# Side-chain replacements in a nanobody modelled against a SnoaL-like protein

The starting design was a nanobody that sat with its CDR1 and CDR2 loops across helix and strand residues of a SnoaL-like domain-containing protein from Cutaneotrichosporon, while CDR3 touched a target loop. All structures and effects reported here came from a structural model and remain plausible but untested predictions.

Target sequence: MSVPAHIQSFVDDFYAKSDARDKAAWVDCFTPDANLDLAGKVGKGSEGIGKVCDGVWEGLARRQHHVHGIYINPAVENDVVVLGSIDMDRKDGIEIRGVEWGGRMQLKDGKLADYKVWVLPPPAKSG

Starting design: QVQLVESGGGLVQPGRSLRLSCAASGYDDYIDLYAWYRQAPGKQRELVASILLRVIPYYADSVKGRFTISRDNGKNTVYLQMNSLKPEDTAVYYCNVGYNKYWGQGTQVTVSS

In silico complex, binder last:
Amino acid sequence: MSVPAHIQSFVDDFYAKSDARDKAAWVDCFTPDANLDLAGKVGKGSEGIGKVCDGVWEGLARRQHHVHGIYINPAVENDVVVLGSIDMDRKDGIEIRGVEWGGRMQLKDGKLADYKVWVLPPPAKSG
Amino acid sequence: QVQLVESGGGLVQPGRSLRLSCAASGYDDYIDLYAWYRQAPGKQRELVASILLRVIPYYADSVKGRFTISRDNGKNTVYLQMNSLKPEDTAVYYCNVGYNKYWGQGTQVTVSS
């Protein structure tokens, strides 16, 4: 019923490294040949994933993920969906709050073999 | 070599619309922050709108509800739809990619009766 401890620990650690903007540690969470798709930005392997990270983290002073739920597929071991939001402070002073995201993780030997993230647009303002 | 080409500026009457385009070429497509800045005579260049990860917009308070930033799927083109234009929107508008990394040459927008 509860999320397995190793999944919970991995998810906590993964987003902590992202929030710390520790590129080397965050990239090390992936297998050497992993695939990343971050809202349409695709990277493969440590080098490709690092380039995506550079592009997305450019100009950010702070980021904070908030995990709202972790969901496992009981039929497929290590197939995980994470739902959450993110706050970001840009270096130019712009503050972004409550951006919703969803991520699908495929874990292999305690690392991410595949990670795909959807980032939802903010709700459109009424007319 | 990185090139940014703005288009769509012009002279319009208050209350009308313009659509600016910025076509980007020759840059690393992993960078995903596009912005429009403007500079009126005698003023500092100011951020008007930006879009991060194709979906996260920002708008300066002076343009919220009137301007819309968007990105073309599959092209390195960003747009600024400017509705309900006011004389105070008169400025040179600049396309920017990568948090002030690459700049276009600017396109003049003049709102005058």

Nanobody residues are numbered sequentially, not by an antibody scheme. In CDR1, Tyr30 lay against the target's helical Lys51 and Val52. The target's strand residue Lys41 formed a salt bridge with Asp32 and a hydrogen bond with the Asp29 backbone, but also lay near the binder's like-charged Arg54 and Arg71.

CDR2 supplied mostly hydrophobic contacts: Leu52 met the target's Met88, Leu53 its Val56, Val55 its Val119 and Pro121, Ile56 its Ile96 and Val99, Pro57 its Pro122, and Tyr58 its Ile94. The binder's Ser50 hydrogen-bonded to target Arg90, and Tyr99 in CDR3 rested on target Gly59. This design served as the current lead until another surpassed it.

(1) Ser50→Ala with Tyr58→Thr, both in CDR2, was predicted to bind far worse, and no reliable pose emerged. Alanine lacks the hydroxyl that bonded to target Arg90, and threonine offers much less surface than the ring that covered target Ile94. Either change could have been responsible.

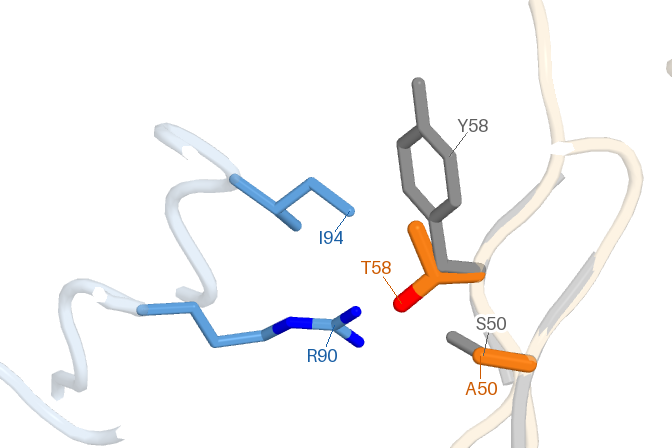
Ser50→Ala and Tyr58→Thr laid onto the earlier pose near target Arg90 and Ile94, with old side chains gray, new ones orange and target residues blue. Here and below, any dashes link polar atoms that lie close in one sampled model; some don't hold up in repeat predictions, and the text doesn't count them.

(2) Asp32→Leu in CDR1 with Tyr99→Thr in CDR3 underperformed in silico. The model could not place this design with confidence. Leucine could not keep the salt bridge to target Lys41, and threonine shortened the side chain resting on target Gly59, but their effects were not separable.

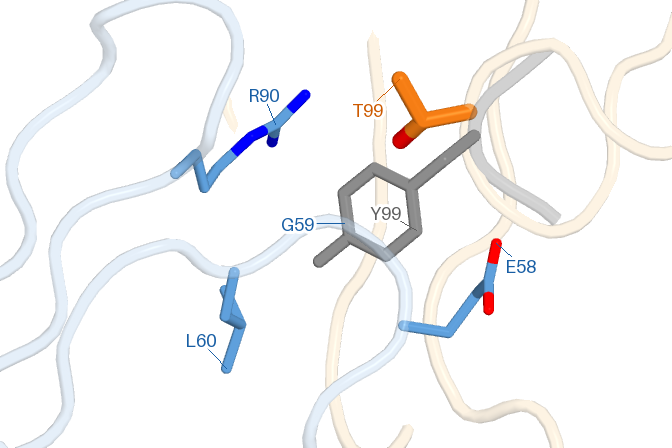
Tyr99→Thr near target Glu58, Gly59, Leu60 and Arg90.

(3) Tyr99→Leu alone left the score about level and was not kept. Leucine retained the contact with target Gly59 and reached Lys91 and Asp92, while the binder's Leu33 settled against target Arg90. The aromatic ring thus appeared dispensable, although the added contacts brought no clear benefit.

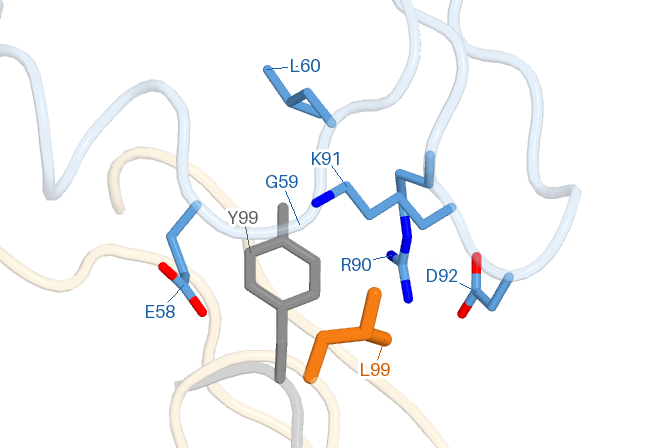
Tyr99→Leu near target Gly59, Lys91 and Asp92.

(4) Ile31→Leu in CDR1 with Ile56→Thr in CDR2 gave a large predicted loss and no dependable pose. Ile31 had only grazed the target's Lys41, Gly55 and Glu58, whereas Ile56 had packed against its Ile96 and Val99. A hydroxyl on that hydrophobic strand surface was a plausible cause, though it was not tested alone.

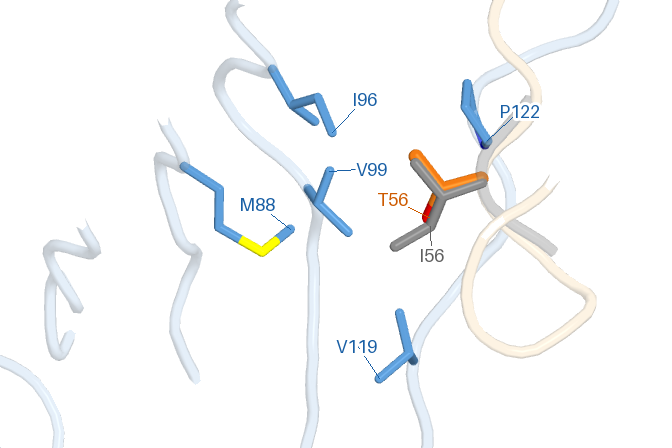
Ile56→Thr laid onto the earlier pose near target Ile96 and Val99.

(5) Asp29→Leu in CDR1 with Tyr99→Ile was predicted to bind better and became the current lead. Position 29 gave up its backbone hydrogen bond and now only brushed target Lys41. Ile99 lay against target Gly59 and Asp92, and the binder's Leu33 gained contact with target Arg90. A compact, branched side chain may have suited these target loops, but the gain belonged to the pair.

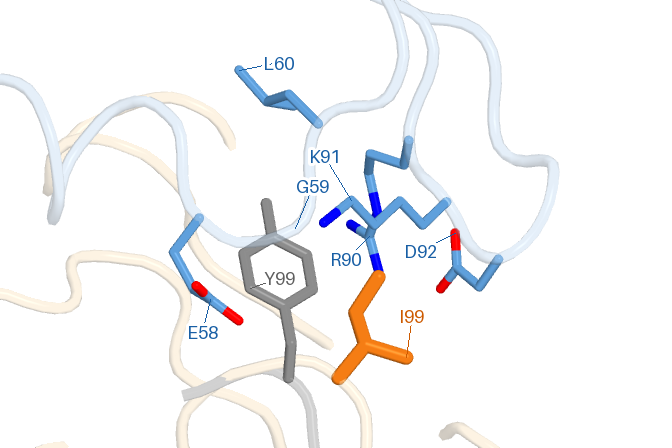
Tyr99→Ile near target Gly59, Arg90 and Asp92.

(6) Arg54→Gly in CDR2 outperformed the current lead in silico and took its place. Arginine had hydrogen-bonded to the backbone of target Gly40, but had also held a positive charge near target Lys41. Glycine made no lasting contact, and the binder's Lys101 came to rest on target Glu58. Relief of charge repulsion probably outweighed the lost bond.

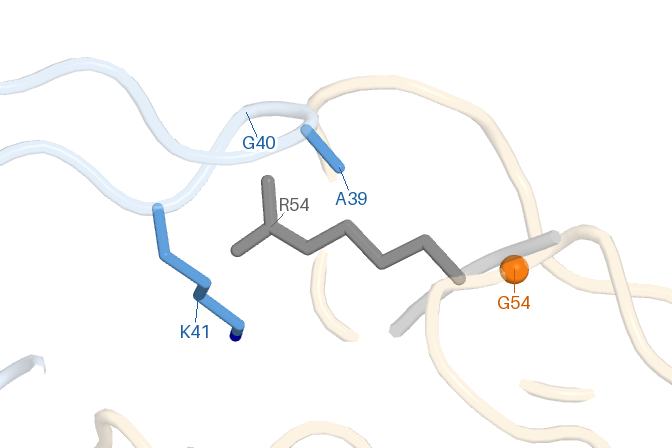
Arg54→Gly near target Ala39, Gly40 and Lys41.

(7) Tyr34→Glu in CDR1 with Lys101→Phe in CDR3 was far inferior by the score, and its placement was uncertain. Tyr34 had made only marginal contact with target Lys41, while Lys101 had both packed and formed a salt bridge with target Glu58. Phenylalanine could not supply that charge pairing, although losing Tyr34 may also have disturbed the nanobody itself.

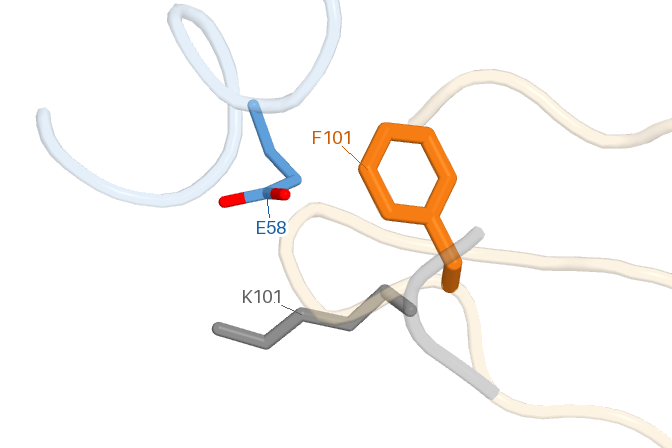
Lys101→Phe laid onto the earlier pose near target Glu58.

(8) Ile31→His with Ser50→Glu produced a large predicted loss, leaving no trustworthy pose. Ile31 had packed against target Glu58, and Ser50 had bonded to target Arg90. Glutamate can pair with arginine in principle, but may have been too long for this site. The more polar histidine could equally have contributed.

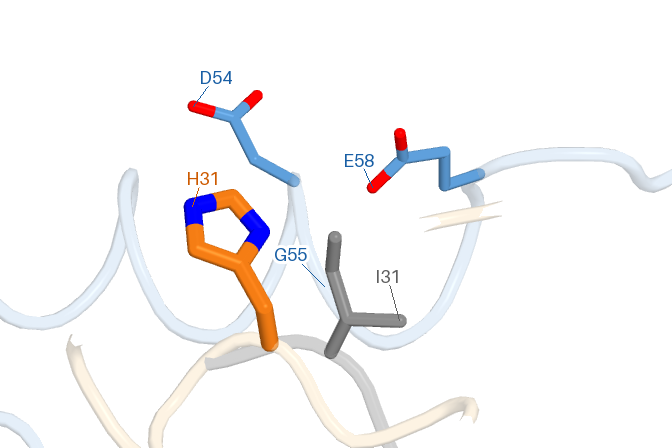
Ile31→His near target Asp54, Gly55 and Glu58.

(9) Leu52→Met in CDR2 made no appreciable difference to predicted binding and was not adopted. Methionine kept leucine's contact with target Met88 and extended to Leu60 and Arg90. The site apparently accepted either hydrophobic side chain without rewarding extra reach.

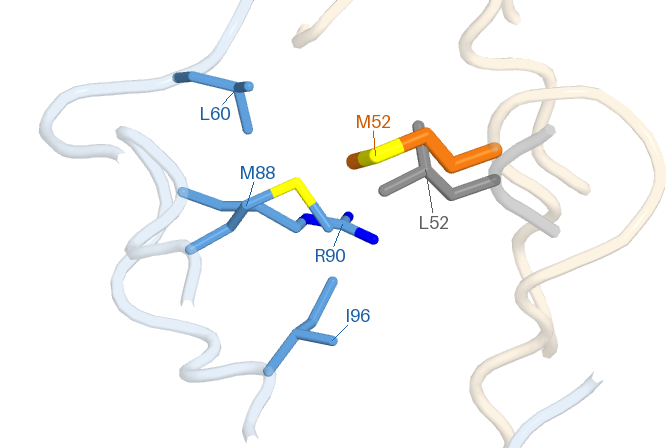
Leu52→Met near target Leu60, Met88 and Arg90.

(10) Leu33→Gln in CDR1 with Ser50→Gly underperformed by a wide margin in silico, with no well-defined pose. Both original residues had engaged target Arg90, leucine by packing and serine by hydrogen bonding. Altering both probably undermined the hold on that arginine, though neither replacement could be singled out.

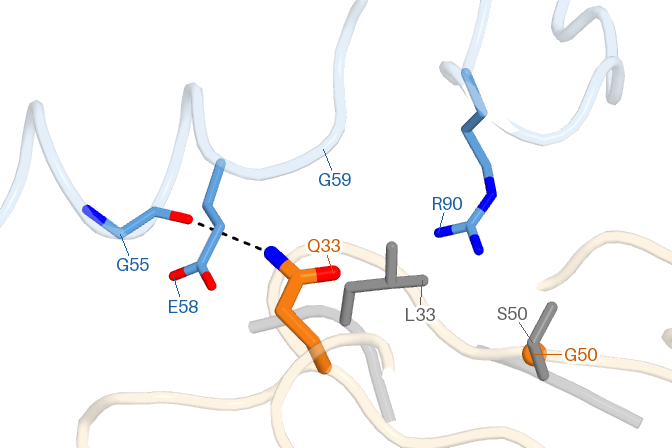
Leu33→Gln and Ser50→Gly near target Gly55, Glu58, Gly59 and Arg90.

(11) Ile99→Gly was predicted to bind much worse, and the model found no convincing pose. This single replacement removed the side chain that lay against target Gly59 and Asp92. The position evidently needed bulk, for packing or for keeping CDR3 in shape.

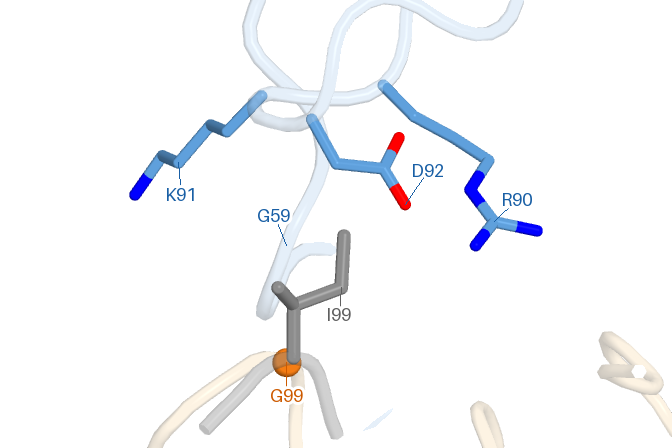
Ile99→Gly near target Gly59, Arg90, Lys91 and Asp92.

(12) Asn100→Gly in CDR3 gave a predicted gain and became the current lead. Neither residue touched the target persistently, so the contacts did not explain the result. Glycine's backbone freedom may have helped to position the neighbouring Ile99 and Lys101.

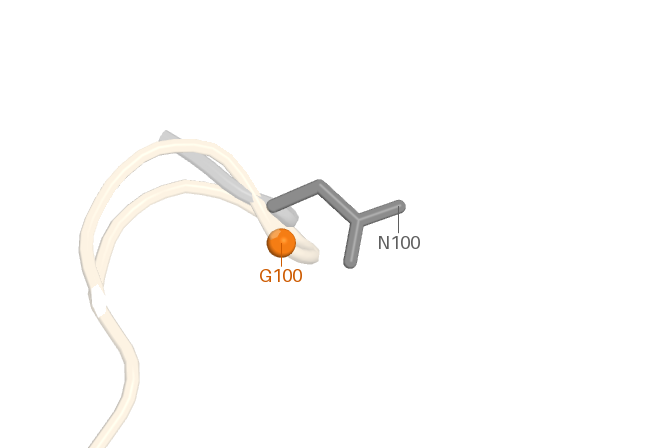
Asn100→Gly, with no target residue close enough to be drawn.

(13) Ile99→Leu was inferior by the score. Leucine kept the contacts with target Gly59 and Asp92 and added Lys91, and the binder's Leu53 reached target Leu38. However, Lys101 lost both its packing and its salt bridge with target Glu58. The different branching may have displaced CDR3 enough to cancel the new contacts.

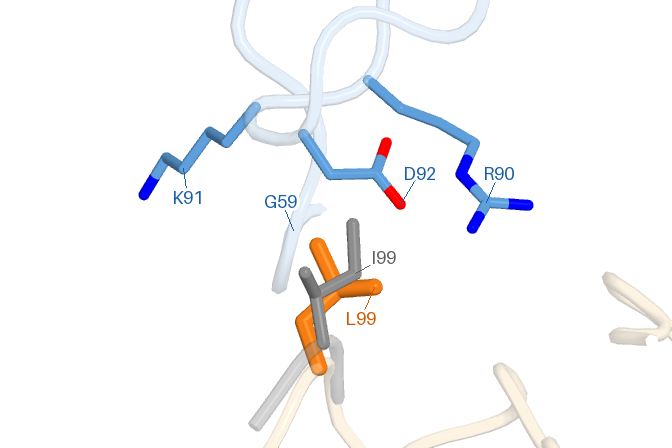
Ile99→Leu near target Gly59, Lys91 and Asp92.

(14) Leu52→Ser was predicted to bind worse. The small, polar serine no longer held target Met88. The binder's Ile56 gained target Val119, but Val55 left target Pro121, Lys101 stopped packing on target Glu58, and a salt bridge that the current lead made from Asp28 to target Lys51 disappeared. Given methionine's tolerance, position 52 appeared to need hydrophobic bulk.

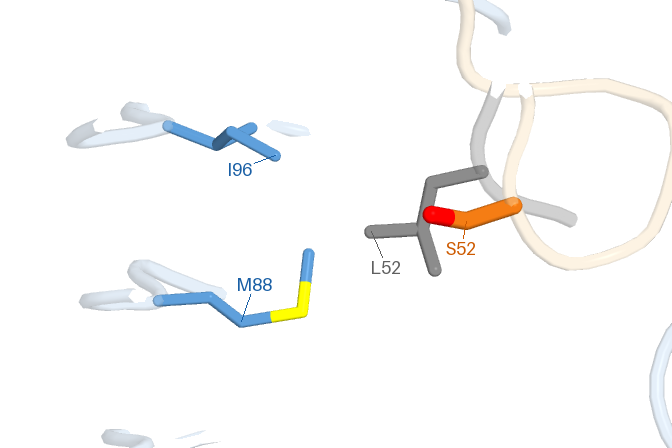
Leu52→Ser near target Met88 and Ile96.

(15) Asp32→Asn with Ile99→Leu brought a large predicted loss. Asn32 stayed against target Lys41 and bonded to the backbone of target Gly55, while Leu99 still met target Gly59 and Asp92. The binder's Tyr30 also bonded to the backbone of target Val42, but the Asp28 salt bridge and Lys101 packing were lost. Since Leu99 alone had cost less, neutralising position 32 near Lys41 probably added to the loss.

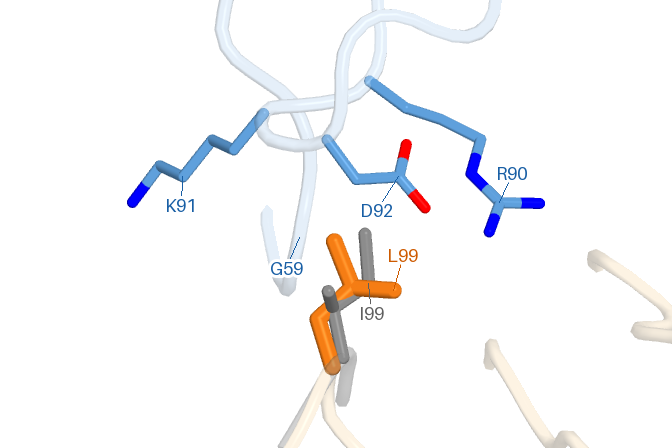
Ile99→Leu near target Gly59, Arg90 and Asp92.

(16) Ile31→Tyr with Ile99→Val strongly underperformed in silico. Tyrosine still met target Glu58, but the shorter valine kept only target Gly59 and lost Asp92. The pose shifted, separating the binder's Asp28 from target Lys51 and its Val55 from target Pro121. Extra bulk at 31, reduced reach at 99, or both may have moved it.

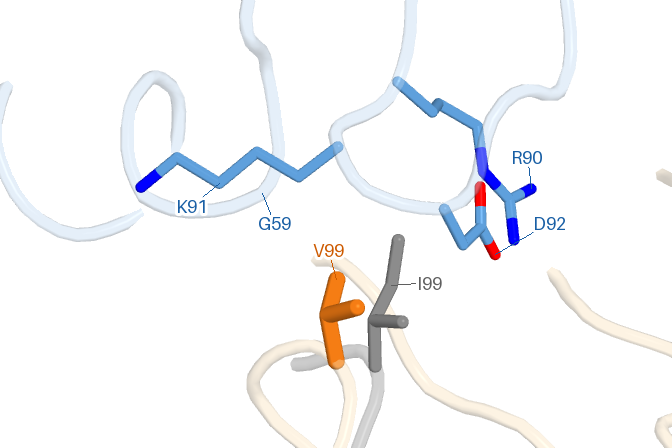
Ile99→Val near target Gly59 and Asp92.

(17) Tyr27→Asp in CDR1 with Gly98→Leu in CDR3 was predicted to bind far worse. Position 27 lost its faint contact with target Lys51, while Leu98 packed on target Glu58, which glycine had only skimmed. The binder's Ile31 and Lys101 both lost their packing on Glu58, possibly crowded out by leucine, and Val55 left target Pro121. New contacts from Ile31 to target Lys41 and from Asp32 to target Gly55 and Val56 did not compensate.

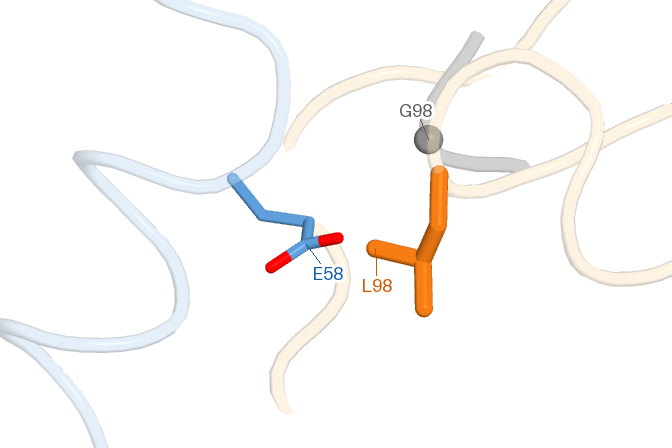
Gly98→Leu beside target Glu58.

(18) Leu29→Glu with Ile99→Tyr was inferior to the current lead by the score. Glu29 restored the backbone hydrogen bond to target Lys41, but Tyr99 touched Gly59 without Asp92. The binder's Asp28, Ile31 and Val55 lost target Lys51, Glu58 and Pro121, respectively. This near-reversal of design 5 again supported the Leu29 and Ile99 pair without dividing the credit.

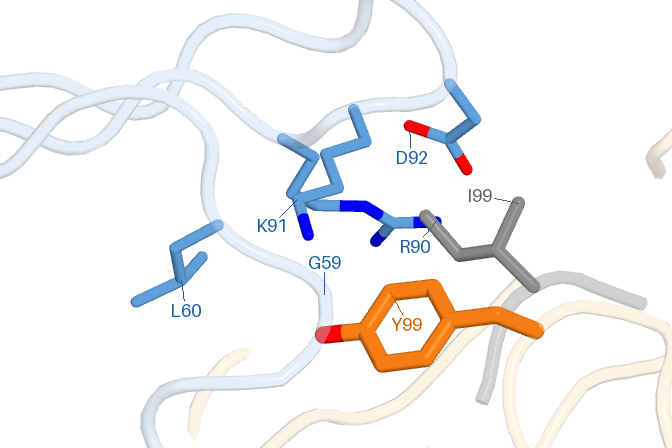
Ile99→Tyr near target Gly59, Leu60 and Asp92.

(19) Tyr30→Phe in CDR1 was essentially neutral in silico and was not retained. Phenylalanine lay against target Lys51 and Val52 as tyrosine had, suggesting that the hydroxyl added little to the ring's packing on this helix.

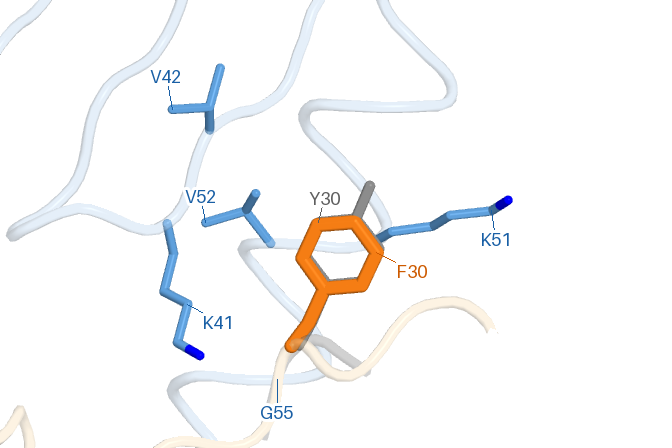
Tyr30→Phe near target Lys51 and Val52.

Design 12 was the best overall, carrying Asp29→Leu, Arg54→Gly, Tyr99→Ile and Asn100→Gly. It was predicted to bind far better than the starting design, with a confidently modelled interface.

Final design: QVQLVESGGGLVQPGRSLRLSCAASGYDLYIDLYAWYRQAPGKQRELVASILLGVIPYYADSVKGRFTISRDNGKNTVYLQMNSLKPEDTAVYYCNVGIGKYWGQGTQVTVSS

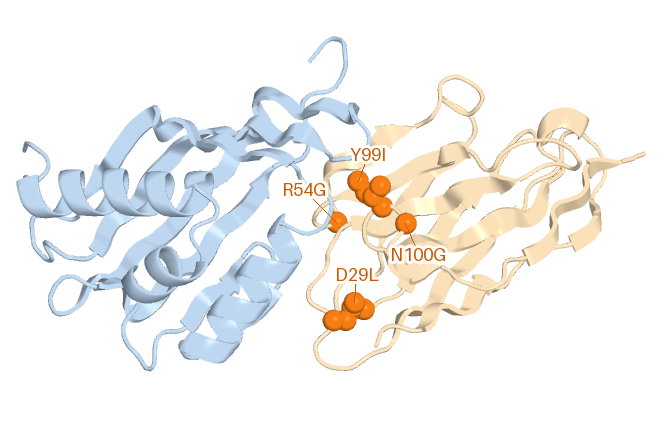
The whole final complex, with the target pale blue, the binder pale orange and side chains that differ from the start as orange spheres.

Against this target, the predictions favored a hydrophobic CDR2 face, with leucine or methionine at 52 against target Met88. Val55, Ile56, Pro57 and Tyr58 completed that face over the target's Ile94, Ile96, Val99, Val119, Pro121 and Pro122, although none was tested alone. Either tyrosine or phenylalanine served at binder position 30. In CDR3, the predictions preferred isoleucine at 99, against target Gly59 and Asp92, followed by glycine at 100.

Around this packing, the best design paired Asp28 with target Lys51 and Lys101 with target Glu58. It also kept Ile31 on Glu58, Asp32 by target Lys41, and Leu33 and Ser50 on target Arg90. Every design that changed Ser50 lost heavily in silico, though each carried a second replacement.

The predictions argued against arginine at 54 near target Lys41, a small polar residue at 52, glycine at 99 and, less certainly, bulk at 98. The binder's Arg71 remained an untested like charge near Lys41. Added contacts were not favored when they came at the expense of those with target Lys51, Glu58 or Pro121.